User: The target is a four helix bundle protein from bacteria, and the binder is a nanobody. Residues are counted straight along each chain.
Target sequence: MVLTKGSGVRGQGSVRNRIQSFRDLLVWQKAILLAKEIYGVTSKFPKEEQFGLVSQMRRASVSVSSNIAEGHCRQGAEFRYFLSIARGSLGEVESQLHLAVELRYLSLSDTLVACSLAEEIRKMIVALSKKLTPHPSPLTPAP
Starting nanobody: QVQLVESGGGLVQPGRSLRLSCAASGYDISGSRLAWYRQAPGKQRELVASIDDVLYIVYADSVKGRFTISRDNGKNTVYLQMNSLKPEDTAVYYCNVAYTDYWGQGTQVTVSS

Computed backbone of the complex, before any changes:
Amino acid sequence: MVLTKGSGVRGQGSVRNRIQSFRDLLVWQKAILLAKEIYGVTSKFPKEEQFGLVSQMRRASVSVSSNIAEGHCRQGAEFRYFLSIARGSLGEVESQLHLAVELRYLSLSDTLVACSLAEEIRKMIVALSKKLTPHPSPLTPAP
Amino acid sequence: QVQLVESGGGLVQPGRSLRLSCAASGYDISGSRLAWYRQAPGKQRELVASIDDVLYIVYADSVKGRFTISRDNGKNTVYLQMNSLKPEDTAVYYCNVAYTDYWGQGTQVTVSS
């Protein structure tokens, strides 16, 4: 959990007033909570998975927040690109959660928090990607 | 030693309310995710509600809008306000500290006319 002065997981930016840092993005804050949840649920996996499924799931979950942050720092079309990568990593996490249930490392109920966060993050990524579209209004019929 | 003690269960008519409490001792809940689970006879234990240390809350679909989880770190206690109770809410309700083997003994909630 990343908790600083102010509210939620918001950090202290060096030159920031309002929304100048990725730390101010709700989607990034939720991605940090997802990573925390993945670290928590994988802590009870069998020891033989430490360099297997545990490592893979943790890496994928960190990738969600990292790509959101990198995209925000780059802005514009590159932000959309990195959001697309973050969405892919989110899908990887969800697939790995399902696998963990099939392997009986987790019950279905054990995944509810992570899945809820993933759903919120996906919706936020989609909404943010739309705002970043170079062609926000279809004045022509294509594409 | 760690203890979680649930209270507030009982027999109530449909549509009524109950408030469950879970008091922890021997363990500081301040940095933890806390959860209420329930188990009806013949069914698997299921998550009802969860609340973490930054107040991120998750509810099972079956209880959304009717149940409210909250915590009071000063009293080392987590609560479940259960409104508009239905017969299908009948179960033993358990308190849990996430990712640990710390569970309460459970409190029976029975919703019946």
Nobody has measured binding here; the structures and the effects of the edits are all output from a structure prediction model. First candidate: D28S+L34I+T100S, with the first two edits in CDR1 and the third in CDR3. Keep or toss, binding-wise?

Model: Keep; predicted binding improves. The contacts don't show why. D28, L34 and T100 have no steady contact with the target in the starting design, and S28, I34 and S100 have none either. Any benefit is presumably indirect, perhaps through how the loops settle, and the three edits can't be told apart. All three carry forward, so this is the current lead.

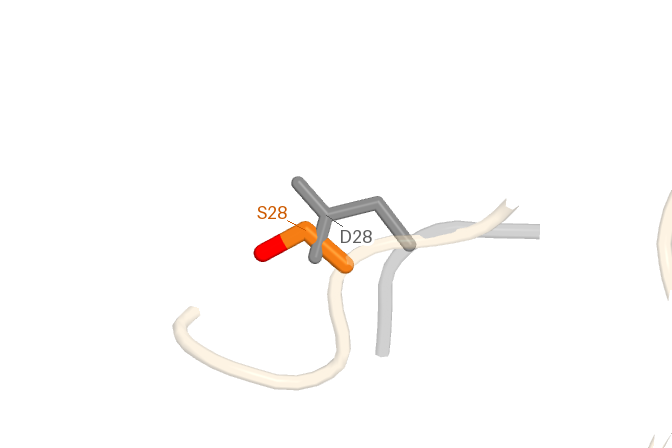
D28S, with the old side chain in gray and the new one in orange; no target residue lies close enough to be drawn in blue. Here and below, any dashes link polar atoms that lie close in one sampled model; a bond that most other predictions lack is treated as absent in the text.

User: Next is S50F+Y59S+Y99S, two edits in CDR2 and one in CDR3. Is it correct to say that this candidate outperforms the current lead in predicted binding?

Model: Incorrect; it is predicted to underperform by a wide margin. In the lead, binder Y99 hydrogen-bonds to target E37 and lies against E37, G40 and V41. S50 only grazes target V113, and Y59 has no steady contact. The model can't place the edited binder reliably, so there are no new contacts to read. A likely factor is Y99S, since serine is too small to replace the aromatic ring, but the candidate doesn't separate it from the other two edits. The lead stays.

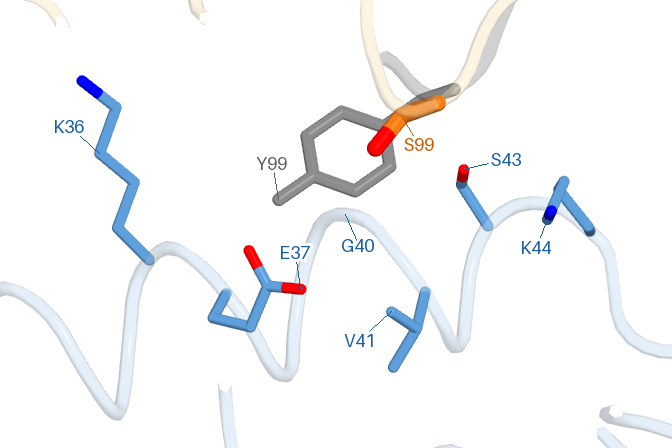
Y99S laid onto the earlier design's pose, near target residues K36, E37, G40, V41, S43 and K44.

User: Would you expect D52L+V58L, both in CDR2, to destabilise the binder–target complex?

Model: Yes, the complex is likely to be strongly destabilised. V58 is the better-connected of the two positions: in the lead it nestles against target L112, V113 and S116, while D52 makes only slight contact with target L33. With both leucines in place, the predicted binding pose is no longer dependable. Leucine is as greasy as valine but larger, so L58 may be too big for its spot. That is an inference, and D52L could share the blame. The lead is unchanged.

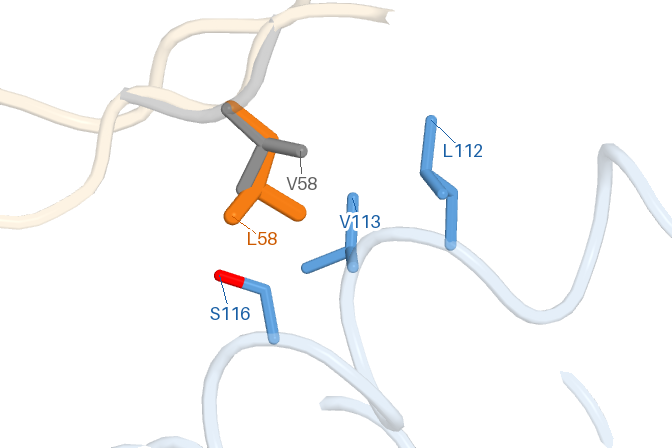
V58L laid onto the earlier design's pose, near target residues L112, V113 and S116.

User: Maybe I say this badly, but I want to ask: after R33M+V58Y, one edit in CDR1 and one in CDR2, is the predicted binding to the target going down?

Model: Yes, it goes down, and by a lot. Binder R33 forms a salt bridge with target E37 and also rests on V113, close to where V58 makes its own contacts with L112, V113 and S116. After the edits, the model settles on no trustworthy arrangement. Methionine carries no charge, so it can't pair with E37, which probably hurts. Y58 is also much bulkier than valine, and the two effects can't be separated. The lead stays as it was.

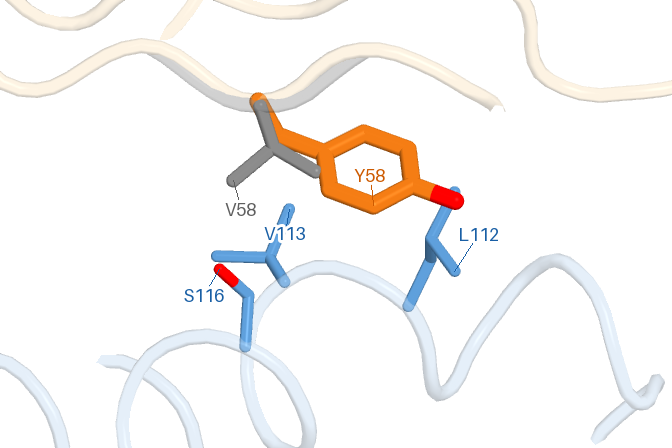
V58Y laid onto the earlier design's pose, near target residues L112, V113 and S116.

User: Categorise R33P+D53Y, again one edit in CDR1 and one in CDR2: affinity-enhancing, affinity-reducing or affinity-neutral?

Model: Affinity-reducing, by prediction, and the drop is large. The lead has two salt bridges here: binder R33 with target E37, and binder D53 with target K36. Neither proline nor tyrosine has a charge to keep them, and the edited binder gets no reliable pose. Losing both charge pairs at once is the likeliest reason, though nothing shows which one matters more. The lead is kept.

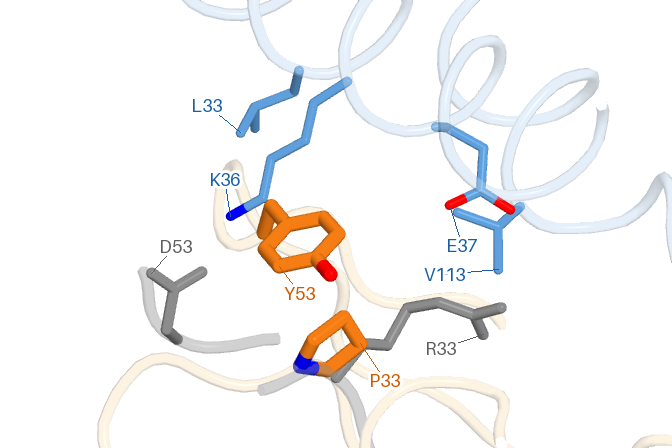
R33P and D53Y laid onto the earlier design's pose, near target residues L33, K36, E37 and V113.

User: Now L55G+Y99W, in CDR2 and CDR3. Keep or toss?

Model: Keep; predicted binding improves. W99 retains the hydrogen bond to target E37 and the packing on G40 and V41, and now reaches K44 and D110 as well. Its neighbour D101, which is not edited, gains a salt bridge with K44. Position 55 has no steady target contact before or after. Tryptophan's larger aromatic surface plausibly accounts for the wider reach, but L55G came along with it, so the gain can't be credited to W99 alone. Both edits join the current lead.

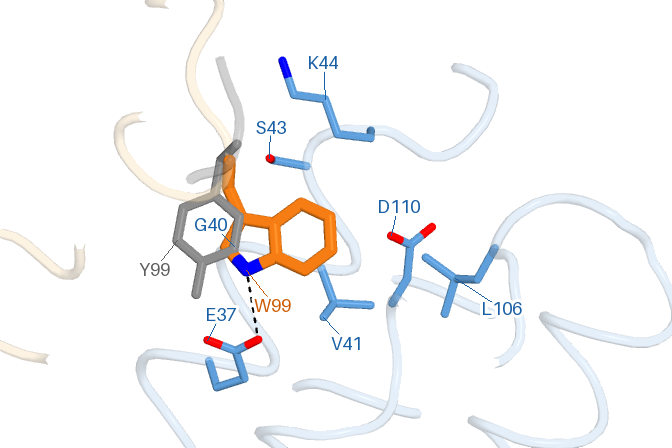
Y99W near target residues E37, G40, V41, S43, K44, L106 and D110.

User: Is it correct that V54W+Y56L+W99F, two edits in CDR2 and one in CDR3, outperforms this new lead in predicted binding?

Model: Incorrect; it is expected to do far worse. Y56 is a busy residue in the lead: it packs on target K30, L117 and E120, and hydrogen-bonds to S116 and E120 and to the backbone of S116 and L117. V54 touches L33, and W99 has the contacts just described. None of this can be traced in the edited binder, whose placement is uncertain. L56 and F99 both lack the polar group their predecessors used for hydrogen bonding, a reasonable suspect, with V54W as a possible contributor. The lead stands.

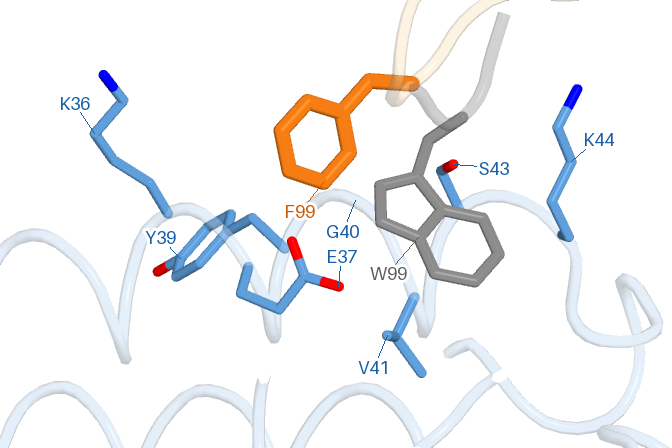
W99F laid onto the earlier design's pose, near target residues K36, E37, Y39, G40, V41, S43 and K44.

User: Would V54P+Y56V, both in CDR2, be expected to destabilise the complex?

Model: Yes, strongly, according to the prediction. The same two contact points are altered: V54, which sits against target L33, and Y56, with its packing on K30, L117 and E120 and its hydrogen bonds around S116, L117 and E120. The model offers no pose worth trusting for the result. Valine has neither the ring nor the hydroxyl of tyrosine, so it probably can't fill in for Y56. Proline at 54 may also disturb the loop, and the pair leaves that open. No change to the lead.

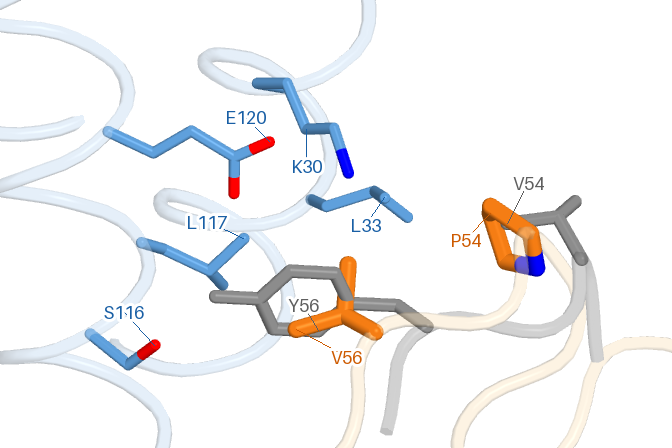
V54P and Y56V near target residues K30, L33, S116, L117 and E120.

User: Again my question may sound strange: with V58I+S100E, in CDR2 and CDR3, does the predicted binding go down?

Model: Yes, it drops sharply. V58 touches target L112, V113 and S116, and S100 lies at the edge of K44. On charge alone, a glutamate near a lysine might look attractive, yet the model finds no dependable pose. Isoleucine is only slightly larger than valine, so tight space around position 58 is a possible explanation, not a demonstrated one. The contacts don't settle which edit does the harm. The lead remains.

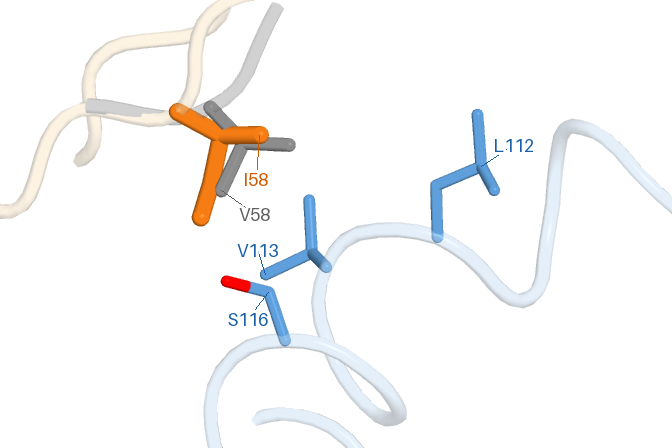
V58I near target residues L112, V113 and S116.

User: Categorise Y56F+D101G, in CDR2 and CDR3: enhancing, reducing or neutral?

Model: Affinity-reducing, by a large predicted margin. Y56F keeps the aromatic ring but removes the hydroxyl, and with it the side chain's means of hydrogen bonding to target S116, L117 and E120. D101G removes the acid that pairs with target K44. The edited complex can't be modelled with confidence. Lost polar and charged contacts fit the result, but the two losses arrive together. The lead is retained.

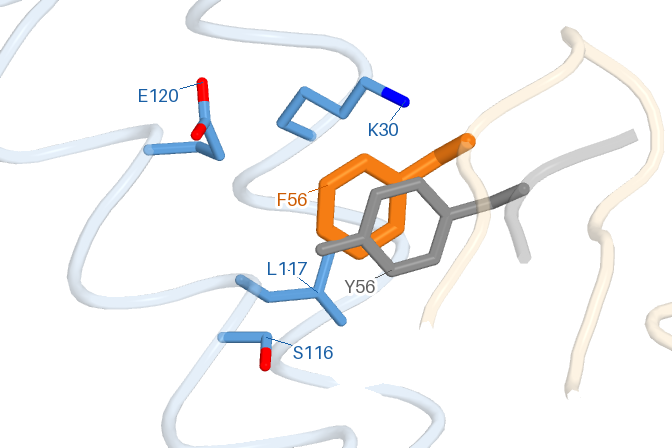
Y56F near target residues K30, S116, L117 and E120.

User: D52F+W99S, in CDR2 and CDR3: keep or toss?

Model: Toss; predicted binding worsens greatly. W99 hydrogen-bonds to target E37 and covers G40, V41, K44 and D110, whereas D52 only brushes L33. No firm pose comes back for the edited binder. S99 is polar but small, so it probably can't cover the area the indole did. Serine also did badly here in the earlier Y99S candidate, though other edits were present both times. The lead holds.

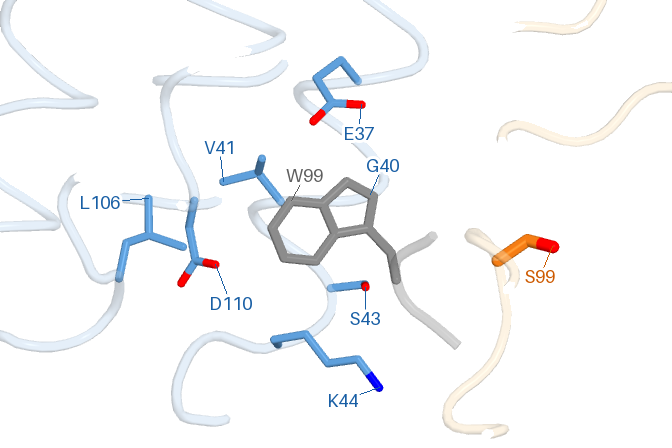
W99S laid onto the earlier design's pose, near target residues E37, G40, V41, S43, K44, L106 and D110.

User: Is it correct that G55L+I57A+W99Y, two edits in CDR2 and one in CDR3, outperforms the current lead in predicted binding?

Model: Incorrect; it falls far short in the prediction. This time the interface can be read. Y99 keeps the hydrogen bond to target E37 and the packing on G40 and V41, but loses K44 and D110, and the salt bridge between binder D101 and K44 disappears too. Positions 55 and 57 have no steady target contact before or after. Tyrosine's smaller ring probably explains the shorter reach, although the other two edits may add to the drop. The lead is unchanged.

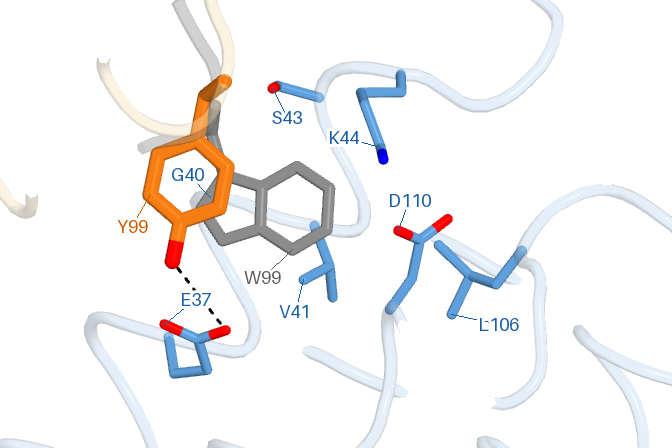
W99Y near target residues E37, G40, V41, S43, K44, L106 and D110.

User: Would you expect Y56S+W99F+S100P, one edit in CDR2 and two in CDR3, to destabilise the complex?

Model: Yes, heavily, as modelled. Y56 and W99 supply much of the lead's contact with the target, the first around K30, S116, L117 and E120, the second around E37, G40, V41, K44 and D110. S100 adds only a light touch on K44. The edited version has no reliable pose. S56 loses the ring and F99 loses the hydrogen-bonding group, so each probably gives up half of what its position offers. P100 can't be ruled out as a cause. The lead stays.

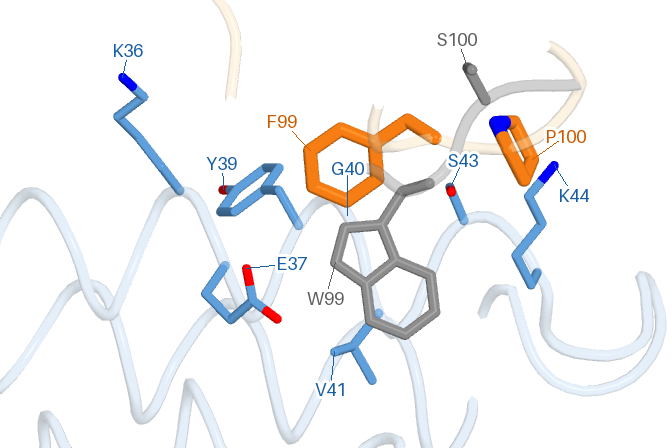
W99F and S100P laid onto the earlier design's pose, near target residues K36, E37, Y39, G40, V41, S43 and K44.

User: I ask it simply: after R33I+D101V, in CDR1 and CDR3, is the predicted binding going down?

Model: Yes, far down. Both edits replace a charged residue with a greasy one. In the lead, binder R33 pairs with target E37, and binder D101 pairs with target K44. Isoleucine and valine can't form salt bridges, which is the probable reason the model no longer finds a convincing pose. The share belonging to each edit is unknown. The lead carries on.

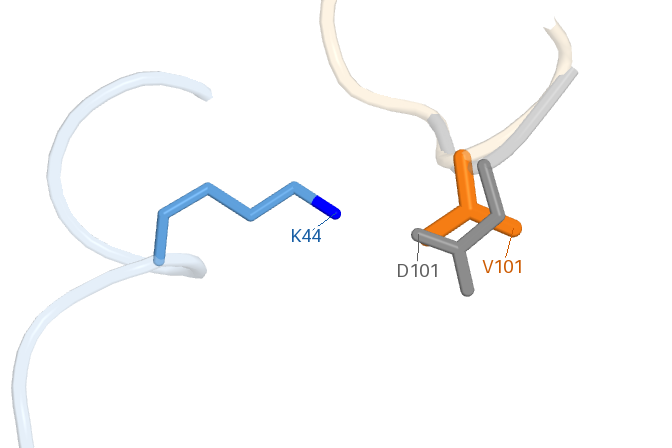
D101V laid onto the earlier design's pose, near target residue K44.

User: Categorise D52S+S100G, in CDR2 and CDR3: enhancing, reducing or neutral?

Model: Affinity-enhancing, by prediction. The contacts don't explain it well. S52 gives up the faint touch on target L33, and G100 still just grazes K44. Elsewhere, Y56 gains packing on L33, but R33 no longer rests on V113, and W99 loses its packing on K44 and D110. On balance that looks like less contact, not more, so the cause stays open. Both edits enter the current lead.

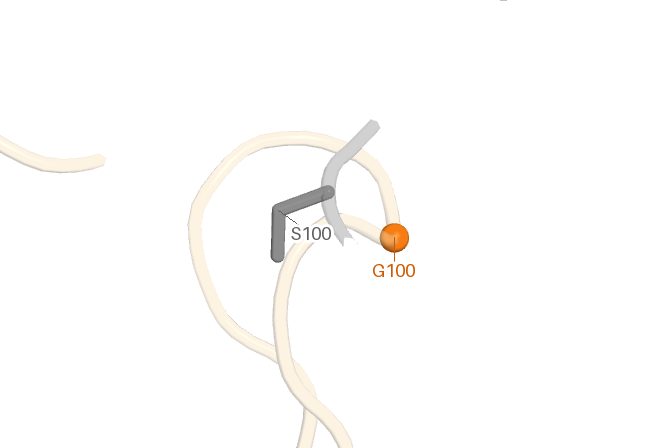
S100G, with the old binder laid onto the new pose; no target residue lies close enough to be drawn.

User: And S50N+Y56F, both in CDR2: keep or toss?

Model: Toss; predicted binding becomes much worse. N50 does gain packing on target V113, where S50 had only a marginal touch. F56 still packs on K30, L117 and E120, and now on S116, but it loses L33 and the hydrogen bonds to S116 and E120. The salt bridge between binder R33 and target E37 is lost as well. Phenylalanine has no hydroxyl, so the missing hydrogen bonds are expected; whether N50 disturbs R33 is unclear. The lead stands.

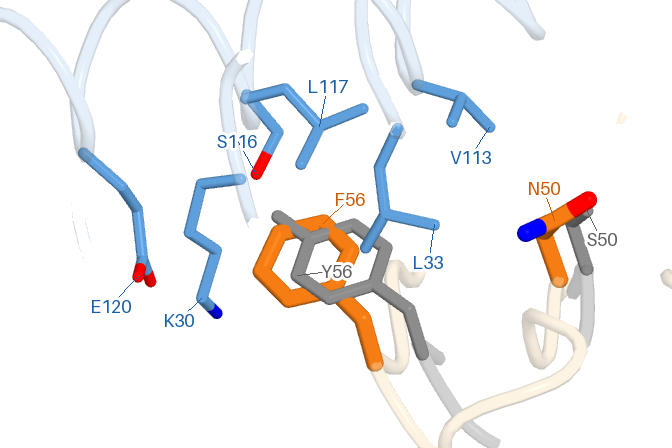
S50N and Y56F near target residues K30, L33, V113, S116, L117 and E120.

User: That was the last candidate. Which design is the overall best?

Model: The lead that came out of D52S+S100G. It carries D28S, L34I, D52S, L55G, Y99W and T100G relative to the start, and is predicted to bind far better than the starting nanobody, with moderate confidence in its interface.
Final sequence: QVQLVESGGGLVQPGRSLRLSCAASGYSISGSRIAWYRQAPGKQRELVASISDVGYIVYADSVKGRFTISRDNGKNTVYLQMNSLKPEDTAVYYCNVAWGDYWGQGTQVTVSS

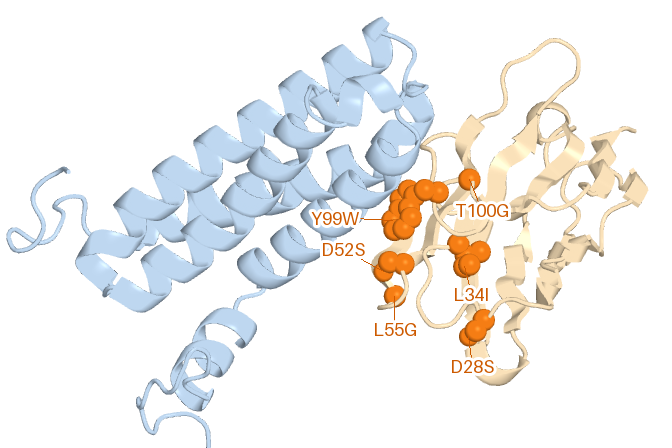
The whole final complex, with the target in pale blue, the binder in pale orange and the side chains that differ from the start as orange spheres.

User: So what does this target want from a binder?

Model: The predictions favor matched charges around an aromatic, partly greasy core. On the binder, R33 faces target E37, D53 faces K36 and D101 faces K44; every candidate that removed one of these charges fell far behind, though always with another edit present.

Position 56 favors tyrosine, which offers both a ring and a hydroxyl to the area around K30, L33, S116, L117 and E120. Leucine, valine, serine and phenylalanine all came with large losses, again in combinations. Position 99 favors a large aromatic that can also hydrogen-bond to E37: tryptophan looks best, tyrosine serves less well, and phenylalanine and serine appear only in failing candidates.

Position 58 favors valine against L112, V113 and S116; leucine, isoleucine and tyrosine, all larger, appear only in poor candidates. V54 beside L33 is also best left alone, since tryptophan and proline there both accompanied large drops. In the framework, L47 packs on S109 and L112 and Y37 hydrogen-bonds to D110, but neither was varied.

Positions 52 and 100 seem to favor small residues, serine and glycine, over bulky, rigid or acidic replacements, for reasons the contacts don't reveal. Above all, avoid trading away a charge or a hydrogen-bonding aromatic just to gain greasy surface.